# Engineering an antibody Fv against the ribonuclease VapC

The target was the bacterial ribonuclease VapC: MNYLLDTNICIHYFKGQFALKEKVEKAGFENFAISEITLAELIYGAEKSQKVEKNLQVVEEFADKIKILPILPCLKIYGKEKARLKSIGKTVGDLDLFIGSTAIANNMIMVTRNIREFERMGGITVENWID

The starting binder was an antibody Fv with heavy and light variable domains: VH: QVQLVQSGAEVKKPGASVKVSCKGSGYLFFLFAMHWVRQAPGQRLEWIGEIRPIYGATKYNQKFKGRVTLTVDISASTAYMELSSLRSEDTAVYYCARRGIGRALGIWGQGTLVTVSS VL: DVVMTQSPLSLPVTPGEPASISCRSSQSLLDSDGNNYLNWYLQKPGQSPQLLIYGASNRASGVPDRFSGSGSGTDFTLKISRVEAEDVGVYYCMQSLHYPYTFGQGTKVEIK

Predicted complex (target, then binder):
Amino acid sequence: MNYLLDTNICIHYFKGQFALKEKVEKAGFENFAISEITLAELIYGAEKSQKVEKNLQVVEEFADKIKILPILPCLKIYGKEKARLKSIGKTVGDLDLFIGSTAIANNMIMVTRNIREFERMGGITVENWID
Amino acid sequence: QVQLVQSGAEVKKPGASVKVSCKGSGYLFFLFAMHWVRQAPGQRLEWIGEIRPIYGATKYNQKFKGRVTLTVDISASTAYMELSSLRSEDTAVYYCARRGIGRALGIWGQGTLVTVSS
Amino acid sequence: DVVMTQSPLSLPVTPGEPASISCRSSQSLLDSDGNNYLNWYLQKPGQSPQLLIYGASNRASGVPDRFSGSGSGTDFTLKISRVEAEDVGVYYCMQSLHYPYTFGQGTKVEIK
Repeated sequence: MNYLLDTNICIHYFKGQFALKEKVEKAGFENFAISEITLAELIYGAEKSQKVEKNLQVVEEFADKIKILPILPCLKIYGKEKARLKSIGKTVGDLDLFIGSTAIANNMIMVTRNIREFERMGGITVENWID
Repeated sequence: QVQLVQSGAEVKKPGASVKVSCKGSGYLFFLFAMHWVRQAPGQRLEWIGEIRPIYGATKYNQKFKGRVTLTVDISASTAYMELSSLRSEDTAVYYCARRGIGRALGIWGQGTLVTVSS
Repeated sequence: DVVMTQSPLSLPVTPGEPASISCRSSQSLLDSDGNNYLNWYLQKPGQSPQLLIYGASNRASGVPDRFSGSGSGTDFTLKISRVEAEDVGVYYCMQSLHYPYTFGQGTKVEIK
């Protein structure tokens, strides 16, 4: 299991954009995970949408196929990185800190379009599969 | 692995109620709709209803005319089906099944035999 | 309620021969999303139903490739290219587009 997908990558994947379905299939779906935080954001996105039931079905089917990682193992990393980043004036939003800390705790590559935000975290490896 | 484990067989008299439990494991219980289906001896499968655990939202087959109540206990990862005012024709095996891909019922419990006899 | 009609209701087979089961619905099962909400199940003797086919034509995980589904709208077919002894049981089609969900009568497949 090599790659953690952020929320925006998942949304692009659902929309069939940027050849993400092909890239994920080539790398093997078993090598991907999402954080519980990403799952929560996907549920929120479905709930606020014009087609709630259909979009919840998309999230259900995705969650049944992909590994979902808990945030409890990343809490020490989250606290240390948040304090460090605040002390140097380079804050990262809490949801992204949890997601990035999950990637670090599990030795995974963070797949995101938002390279600059995640790069602020120590010990993270980041890849942009869109641009 | 995803599993659904149901409570044991029940024998009831006409007019009583029965409550069957279905414990889910190996998946995020709150996210997936739980369905209930029964099968009377020698008959086809018959859909009873569904419950979406996150909101407790239910849909029922009107055939049961308000005799069925579906509930969940998310903290116990358990769904319940209660059927009241039992009749001899309610004798059946009752299944829980989790909805999955394509709105199919992909994972089934082992079944619970409910016998209604005087 | 959507009525699901299976044919035949009894299907004796010789191992190694093909088998075909028809399912017809009283309403279209093709949704505006382009998907057919027609599913096939096998209930082996003494067991719970198991999913074989979803979306009219997609095999569920672990289902042998001798099972295939086809059809759209109101007419659907399940085929077994070479029946094996382990394939005996009752086959059900089910629609999951319209509430209440409804099943066909079942097709009993048995070795003659």

Binder residues carry the prefix H: (heavy) or L: (light), and target residues have no prefix. Numbering is sequential along each chain.

The site was largely helical and rich in acidic residues. In the starting design, H:Arg52 formed salt bridges with Glu53 and Glu60, H:Arg98 with Asp64, and H:Arg99 with Glu60. H:Leu31 and H:Phe32 supplied packing, while L:Asp31, L:Asp33 and L:Tyr37 gathered around Lys54.

All structures and binding effects here are model predictions, and experiments might show otherwise. Each variant was made from the running best and compared with it.

## 1. H:Phe32Glu

The change modeled here was H:Phe32Glu, and it appeared to impair binding severely. The phenylalanine, in CDR-H1, had rested against Glu60 and Asp64. The variant could not be placed reliably on the target, so its contacts were unknown. Losing the ring and setting a carboxylate beside two others were both plausible causes. The starting design remained the running best.

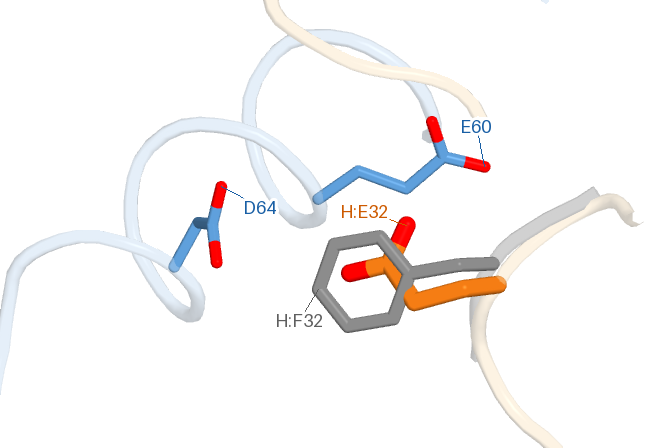
H:Phe32Glu laid onto the earlier pose near Glu60 and Asp64, with the old side chain gray, the new one orange and target residues blue. In every panel, a dashed line is a polar contact in that particular model; the text follows the consensus of the predictions, so the two can differ.

## 2. H:Ala33Val

For the H:Ala33Val variant, predicted binding improved greatly. This CDR-H1 residue only grazed Glu60, whether as alanine or valine, so its own contacts did not explain the gain. Elsewhere, H:Arg52 began to pack against Leu56. The larger, β-branched valine may have steadied the neighboring loops and so acted indirectly. This variant became the running best.

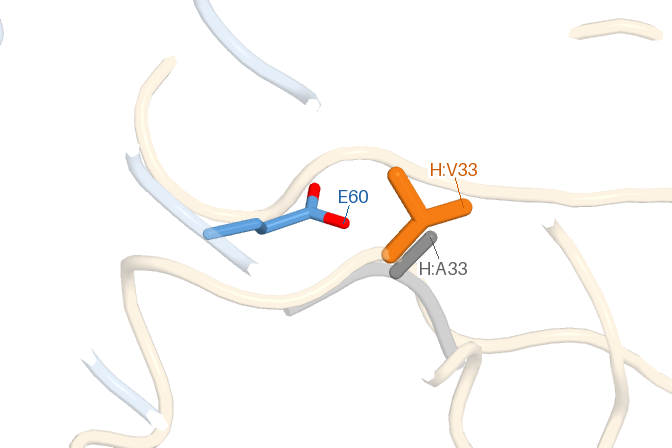
H:Ala33Val with target residue Glu60.

## 3. H:Arg98His/H:Arg103Ala/L:Asp31Pro

The binder bearing H:Arg98His/H:Arg103Ala/L:Asp31Pro was predicted to engage the target far less tightly than the running best. In CDR-H3, H:Arg98 had paired with Asp64, and H:Arg103 had hydrogen-bonded to Gln57 while lying near the like charge of Lys54. In CDR-L1, L:Asp31 had paired with that lysine.

No dependable bound structure emerged. Any relief of repulsion at Lys54 was probably outweighed by removing the partners of Asp64, Gln57 and Lys54 together. The changes were discarded.

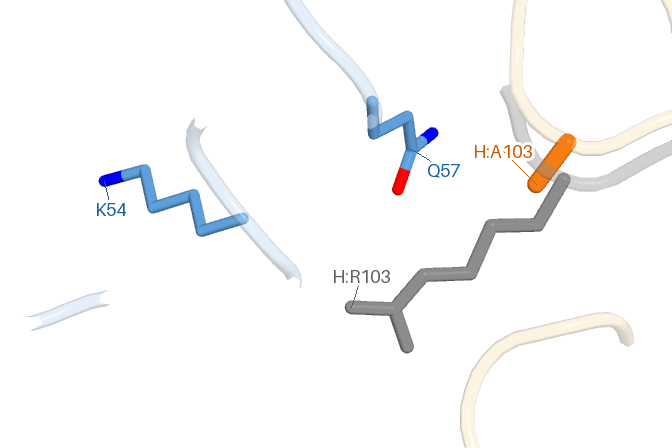
H:Arg103Ala with target residues Lys54 and Gln57.

## 4. H:Leu28Lys/H:Phe32Leu/H:Arg99Gln/H:Gly102Glu

After H:Leu28Lys/H:Phe32Leu/H:Arg99Gln/H:Gly102Glu, computed binding deteriorated. In CDR-H1, H:Lys28 did more than the leucine had, packing against Ile68 and hydrogen-bonding to the backbone of Ala63, Asp64 and Ile66. H:Leu32 kept the ring's packing partners, and H:Glu102 kept the backbone hydrogen bond to Glu61. H:Phe30 gained Leu39, and H:Leu31 exchanged Ile43 for Ala63.

In CDR-H3, however, H:Gln99 lost the arginine's salt bridges to Glu53 and Glu60, and elsewhere H:Glu50 came close to Glu53. Poorer charge pairing may have outweighed the added contacts. The running best was unchanged.

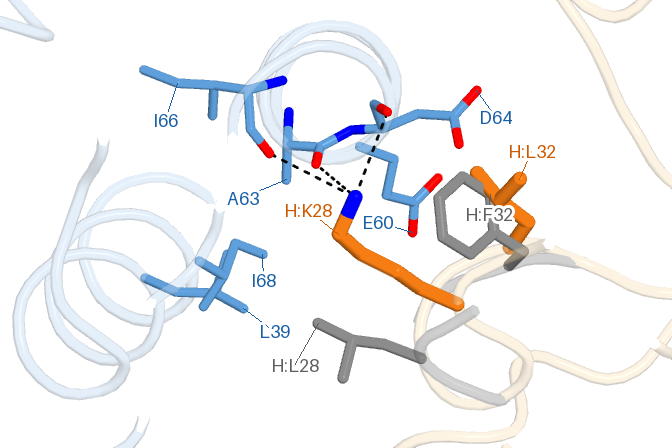
H:Leu28Lys and H:Phe32Leu with Leu39, Glu60, Ala63, Asp64, Ile66 and Ile68.

## 5. H:Leu31Arg/H:Arg99Lys/H:Arg103Leu

With H:Leu31Arg/H:Arg99Lys/H:Arg103Leu engineered in, the binder was expected to be a much looser partner. H:Leu31 had packed against Ile43 and Glu60, H:Arg99 had bridged Glu53 and Glu60, and H:Arg103 had bonded to Gln57.

The variant's placement was too uncertain to assign contacts. Arginine may have suited the partly nonpolar surroundings of H:Leu31 poorly, and lysine keeps arginine's charge without its reach or hydrogen-bonding geometry. None of the changes was kept.

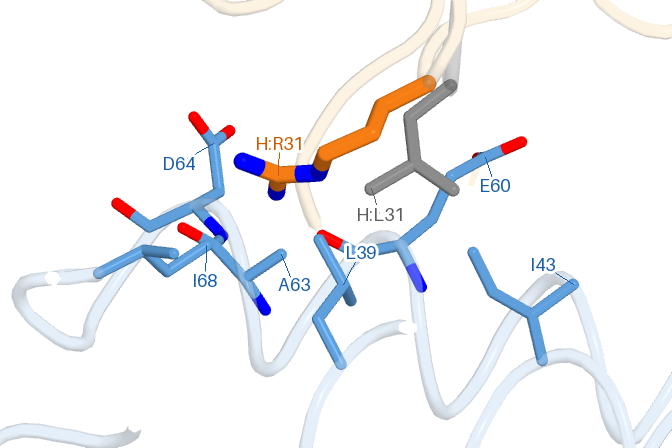
H:Leu31Arg laid onto the earlier pose among Leu39, Ile43, Glu60, Ala63, Asp64 and Ile68.

## 6. H:Leu31Met

Modeling H:Leu31Met suggested that it left binding essentially unaffected. The flexible methionine retained Ile43 and Glu60 and also reached Leu39 and Val59, but H:Arg52 lost its packing against Leu56. These effects may have canceled. The position tolerated another hydrophobic side chain, and leucine was retained.

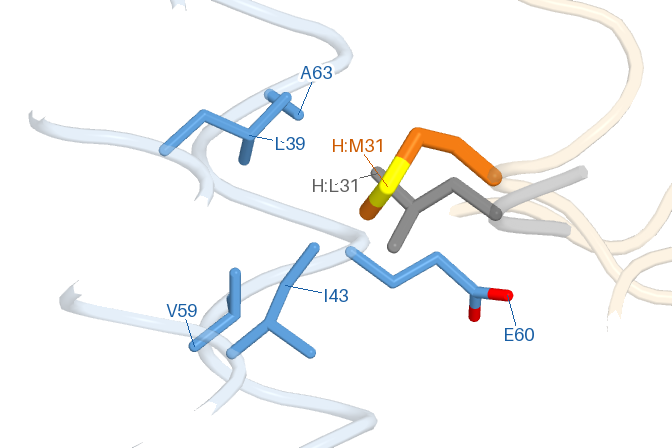
H:Leu31Met with Leu39, Ile43, Val59, Glu60 and Ala63.

## 7. H:Tyr55Arg/H:Ile101Ala/H:Gly102Ser

For the H:Tyr55Arg/H:Ile101Ala/H:Gly102Ser variant, binding was predicted to improve. In CDR-H2, the tyrosine had leaned on Glu47 and hydrogen-bonded to it. Arginine instead formed a salt bridge with Glu47 and lay against Val52 and Leu56, a good match for a side chain with a charged tip and an aliphatic stem.

In CDR-H3, H:Ala101 stayed in marginal contact with Glu61, and H:Ser102 preserved the backbone bond to it. H:Phe30 gained packing against Ile43. The arginine was the likeliest contributor, although it was not tested alone. All three changes entered the running best.

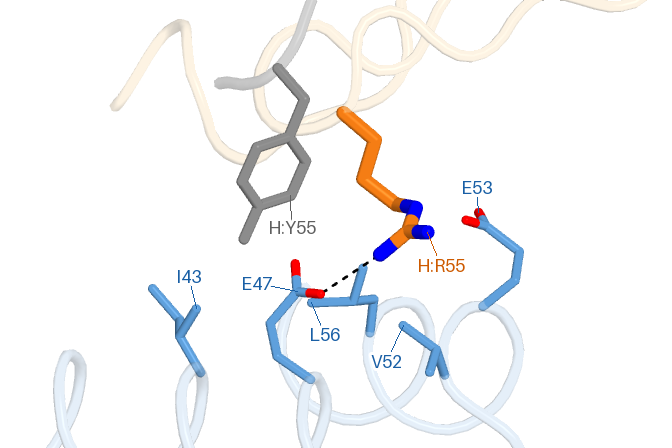
H:Tyr55Arg with Ile43, Glu47, Val52, Glu53 and Leu56.

## 8. H:Gly56Asn/H:Ala57Val/H:Gly106Ala/L:Ser96Ala

The binder bearing H:Gly56Asn/H:Ala57Val/H:Gly106Ala/L:Ser96Ala was computed to engage the target more tightly than the running best. H:Val57 in CDR-H2 now brushed Glu53, while the other positions, in CDR-H2, CDR-H3 and CDR-L3, made no lasting target contact before or after.

H:Arg55, however, acquired a salt bridge to Glu53. Replacing flexible glycines and adding bulk may have positioned the loops better, though no single change could be credited. All four were carried forward.

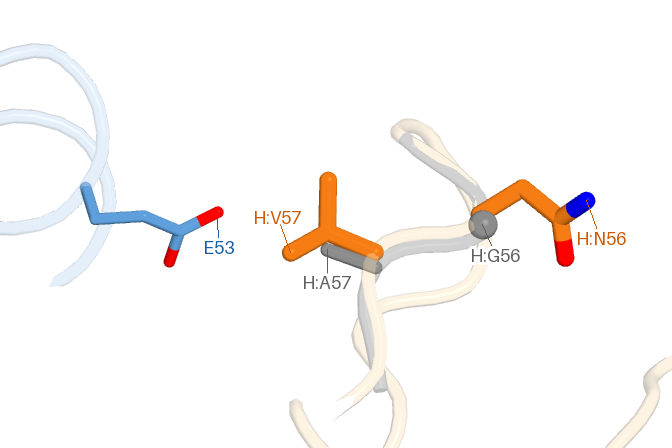
H:Ala57Val and H:Gly56Asn with target residue Glu53.

## 9. H:Leu31Asn/H:Arg52Gln/H:Val57Tyr/H:Ala101Arg

After H:Leu31Asn/H:Arg52Gln/H:Val57Tyr/H:Ala101Arg, modeled binding deteriorated sharply. In CDR-H2, H:Gln52 gave up the salt bridges to Glu53 and Glu60 and the packing against Leu56. H:Asn31 made only glancing contacts, and H:Tyr57 engaged Glu53 no more than valine had. H:Phe30, H:Phe32 and H:Arg55 also lost some packing.

New packing of H:Arg101 against Glu61 and H:Leu28 against Ile68 apparently could not make up for these losses. The variant was set aside.

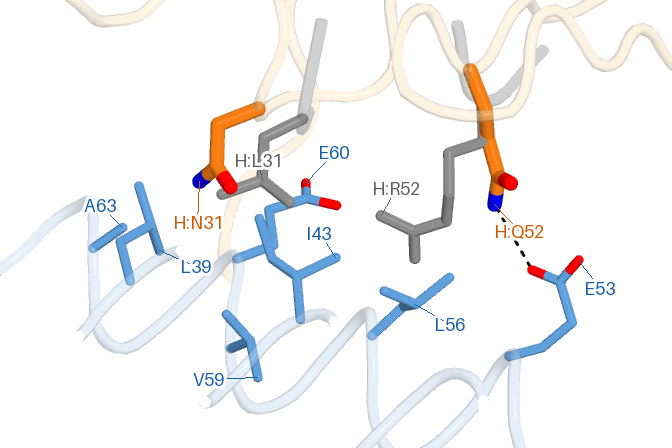
H:Leu31Asn and H:Arg52Gln with Leu39, Ile43, Glu53, Leu56, Val59, Glu60 and Ala63.

## 10. H:Arg52Lys/H:Arg55Asp/H:Val57Lys/H:Arg99Glu

Introducing H:Arg52Lys/H:Arg55Asp/H:Val57Lys/H:Arg99Glu was predicted to make the binder a far looser partner. Between them, the three arginines had paired with Glu47, Glu53 and Glu60. The variant had no well-defined bound position. Acids replacing H:Arg55 and H:Arg99 would face those glutamates and probably repel them, which the new lysines seemingly could not offset. The running best stood.

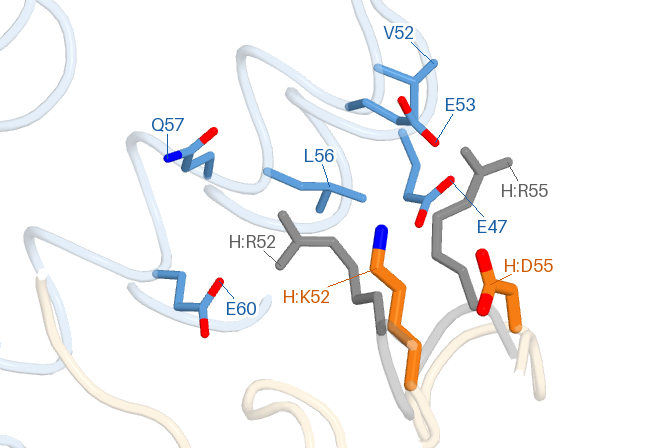
H:Arg52Lys and H:Arg55Asp with Glu47, Val52, Glu53, Leu56, Gln57 and Glu60.

## 11. H:Arg52Lys/H:Arg98Asn/H:Gly100Ala/L:Asp31Thr

As a result of H:Arg52Lys/H:Arg98Asn/H:Gly100Ala/L:Asp31Thr, much predicted affinity was lost. H:Lys52 held Glu60 but no longer Glu53 or Leu56. H:Asn98 and L:Thr31 lost the salt bridges to Asp64 and Lys54, respectively, and H:Ala100 in CDR-H3 merely skimmed Asp64. The Fv also sat differently on the target, suggesting that these charge pairs had helped to orient it. The changes were dropped.

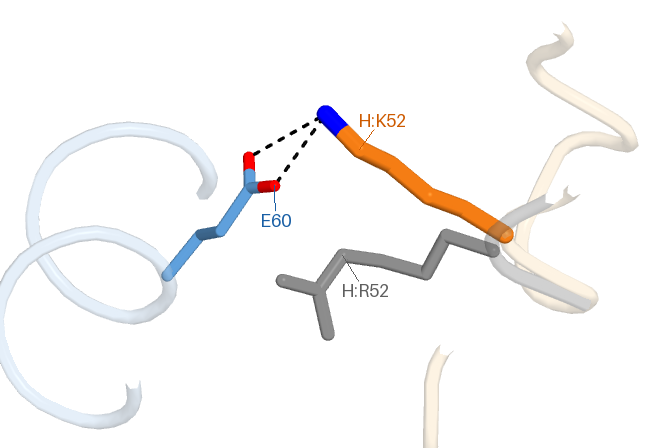
H:Arg52Lys with Glu60, the old binder laid onto the new pose.

## 12. H:Phe32Lys

The change modeled in this case was H:Phe32Lys, and it appeared to impair binding. Phenylalanine had packed against Glu60, Ala63 and Asp64. Lysine formed salt bridges with both acids and a hydrogen bond to the Glu60 backbone, but packed only against Glu60.

A charged group must shed water to enter an interface, and the new bonds probably did not repay both that cost and the loss of the ring's broad surface. Phenylalanine was kept.

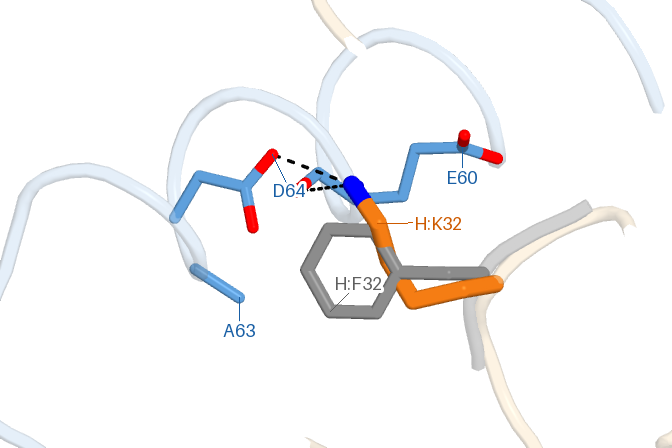
H:Phe32Lys with Glu60, Ala63 and Asp64.

## 13. H:Val57Lys

For the H:Val57Lys variant, predicted binding persisted about unchanged. Lysine packed against Glu53, which valine had only brushed, but formed no salt bridge. Since H:Arg52 and H:Arg55 already paired with that glutamate, another cation may have had little to add. Valine stayed in the running best.

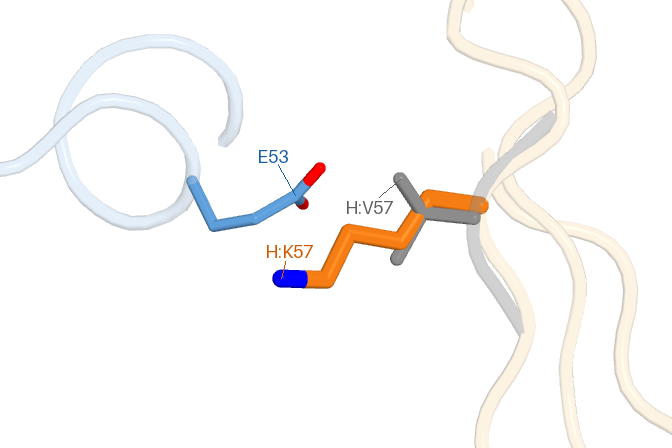
H:Val57Lys with target residue Glu53.

## 14. H:Leu28Phe/H:Leu31Glu/H:Gly100Arg

The binder bearing H:Leu28Phe/H:Leu31Glu/H:Gly100Arg was expected to engage the target much less tightly than the running best. H:Phe28 packed against Glu36, Leu39 and Ile68, and H:Arg100 paired with Asp64, where the old residues had made only faint contact. H:Glu31 lay against Ile43 and Glu60 and bonded to the Glu60 backbone. H:Val33 and H:Arg99 also gained contacts with Glu60.

These gains did not explain the outcome. An acid confined between Ile43 and Glu60 may have been costly, or CDR-H3 may have needed its glycine. The variant was rejected.

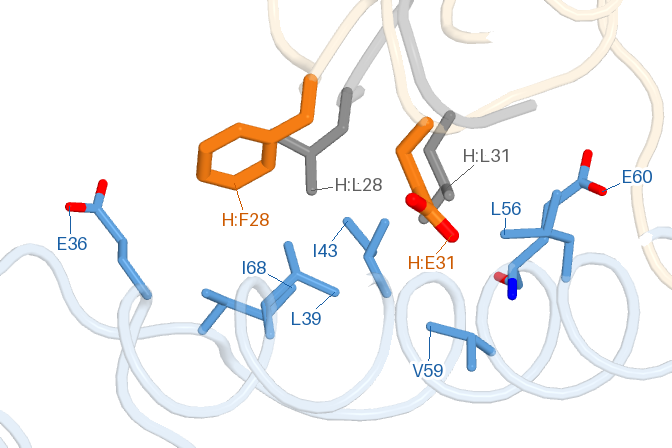
H:Leu31Glu and H:Leu28Phe with Glu36, Leu39, Ile43, Leu56, Val59, Glu60 and Ile68.

## 15. H:Arg52Asn/H:Arg55Glu/H:Gly100Ser/L:Tyr37Thr

After H:Arg52Asn/H:Arg55Glu/H:Gly100Ser/L:Tyr37Thr, computed binding deteriorated greatly. The CDR-H2 arginines had covered Glu47, Glu53 and Glu60, and L:Tyr37 in CDR-L1 had hydrogen-bonded to Lys54 and Gln57. The complex could not be modeled with confidence. Neutralizing one arginine and reversing the other's charge probably spoiled the match to the glutamates, and threonine lacks tyrosine's reach. Nothing was carried forward.

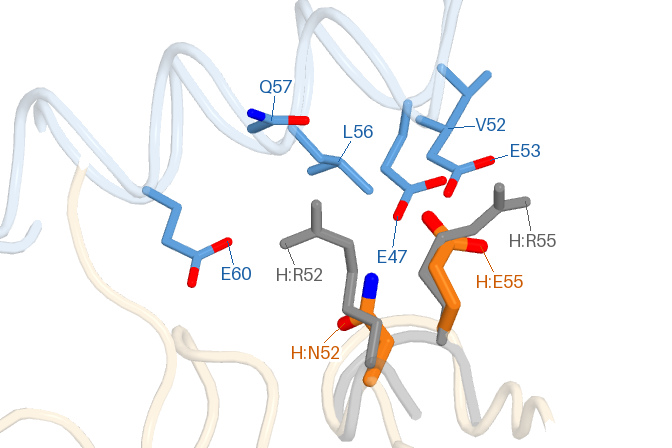
H:Arg55Glu and H:Arg52Asn with Glu47, Val52, Glu53, Leu56, Gln57 and Glu60.

## 16. H:Phe32Arg/H:Arg98Phe/L:Asp31Gln

With H:Phe32Arg/H:Arg98Phe/L:Asp31Gln built in, the binder was predicted to be a far looser partner. H:Arg32 took over the salt bridge to Asp64 but did not reproduce the ring's packing, while H:Phe98 and L:Gln31 made no stable target contact. H:Tyr27 gained contacts with Glu36 and Ile68, but H:Ser102 and H:Arg103 lost their hydrogen bonds. Supplying Asp64 with a partner from another loop thus seemed insufficient to preserve the interface. The running best was retained.

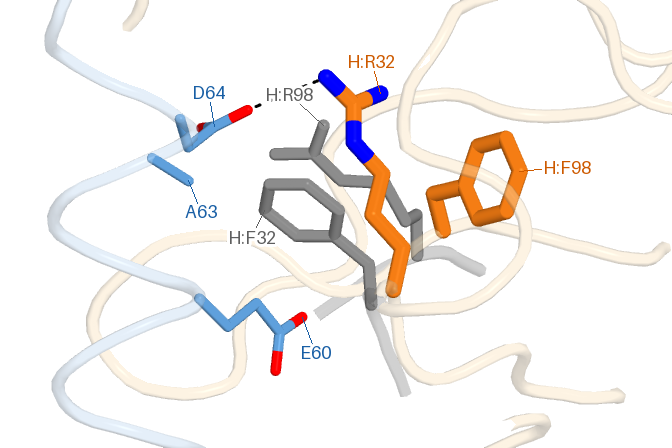
H:Phe32Arg and H:Arg98Phe with Glu60, Ala63 and Asp64.

## The final design and what VapC favors

The overall best was variant 8, which had a confidently modeled interface and was predicted to bind far better than the start. It combined H:Ala33Val, H:Tyr55Arg/H:Ile101Ala/H:Gly102Ser and H:Gly56Asn/H:Ala57Val/H:Gly106Ala/L:Ser96Ala.

Its sequence was: VH: QVQLVQSGAEVKKPGASVKVSCKGSGYLFFLFVMHWVRQAPGQRLEWIGEIRPIRNVTKYNQKFKGRVTLTVDISASTAYMELSSLRSEDTAVYYCARRGASRALAIWGQGTLVTVSS VL: DVVMTQSPLSLPVTPGEPASISCRSSQSLLDSDGNNYLNWYLQKPGQSPQLLIYGASNRASGVPDRFSGSGSGTDFTLKISRVEAEDVGVYYCMQALHYPYTFGQGTKVEIK

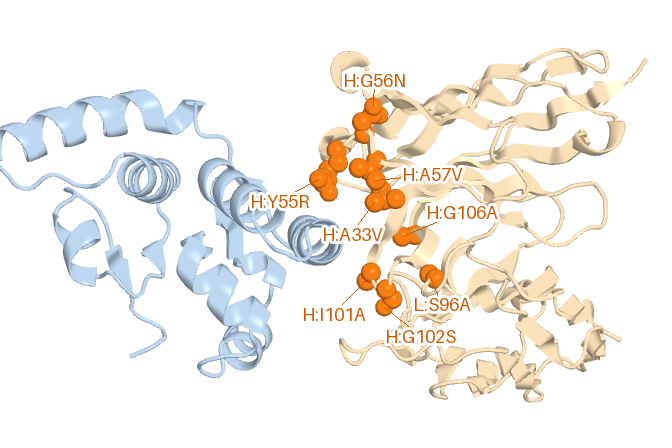
The final complex, with the target pale blue, the binder pale orange and side chains that differ from the start as orange spheres.

The predictions favored arginines facing the target's acids: H:Arg52 at Glu53 and Glu60, H:Arg55 at Glu47 and Glu53, H:Arg98 at Asp64, and H:Arg99 at Glu60. The CDR-H2 pair also covered the nonpolar Val52 and Leu56. Lys54 was met by the opposite charge, from L:Asp31 and L:Asp33, and by a hydrogen bond from L:Tyr37. That tyrosine and H:Arg103 bonded to Gln57, and the H:Ser102 backbone to Glu61.

In CDR-H1, the predictions favored hydrophobic side chains: H:Phe30 against Ile43, H:Leu31 or a methionine in its place, and the ring of H:Phe32. The clearest single gain came from H:Val33, which hardly met the target, so supporting positions deserve attention too.

The predictions disfavored acids facing the glutamates, a charge of either sign in place of H:Phe32, and the removal of established salt bridges. Variants with polar replacements for H:Leu31 or any replacement for H:Gly100 also fared poorly, although these, like the salt-bridge losses, always came with other changes. Extra contacts or extra positive charge alone did not ensure better predicted binding.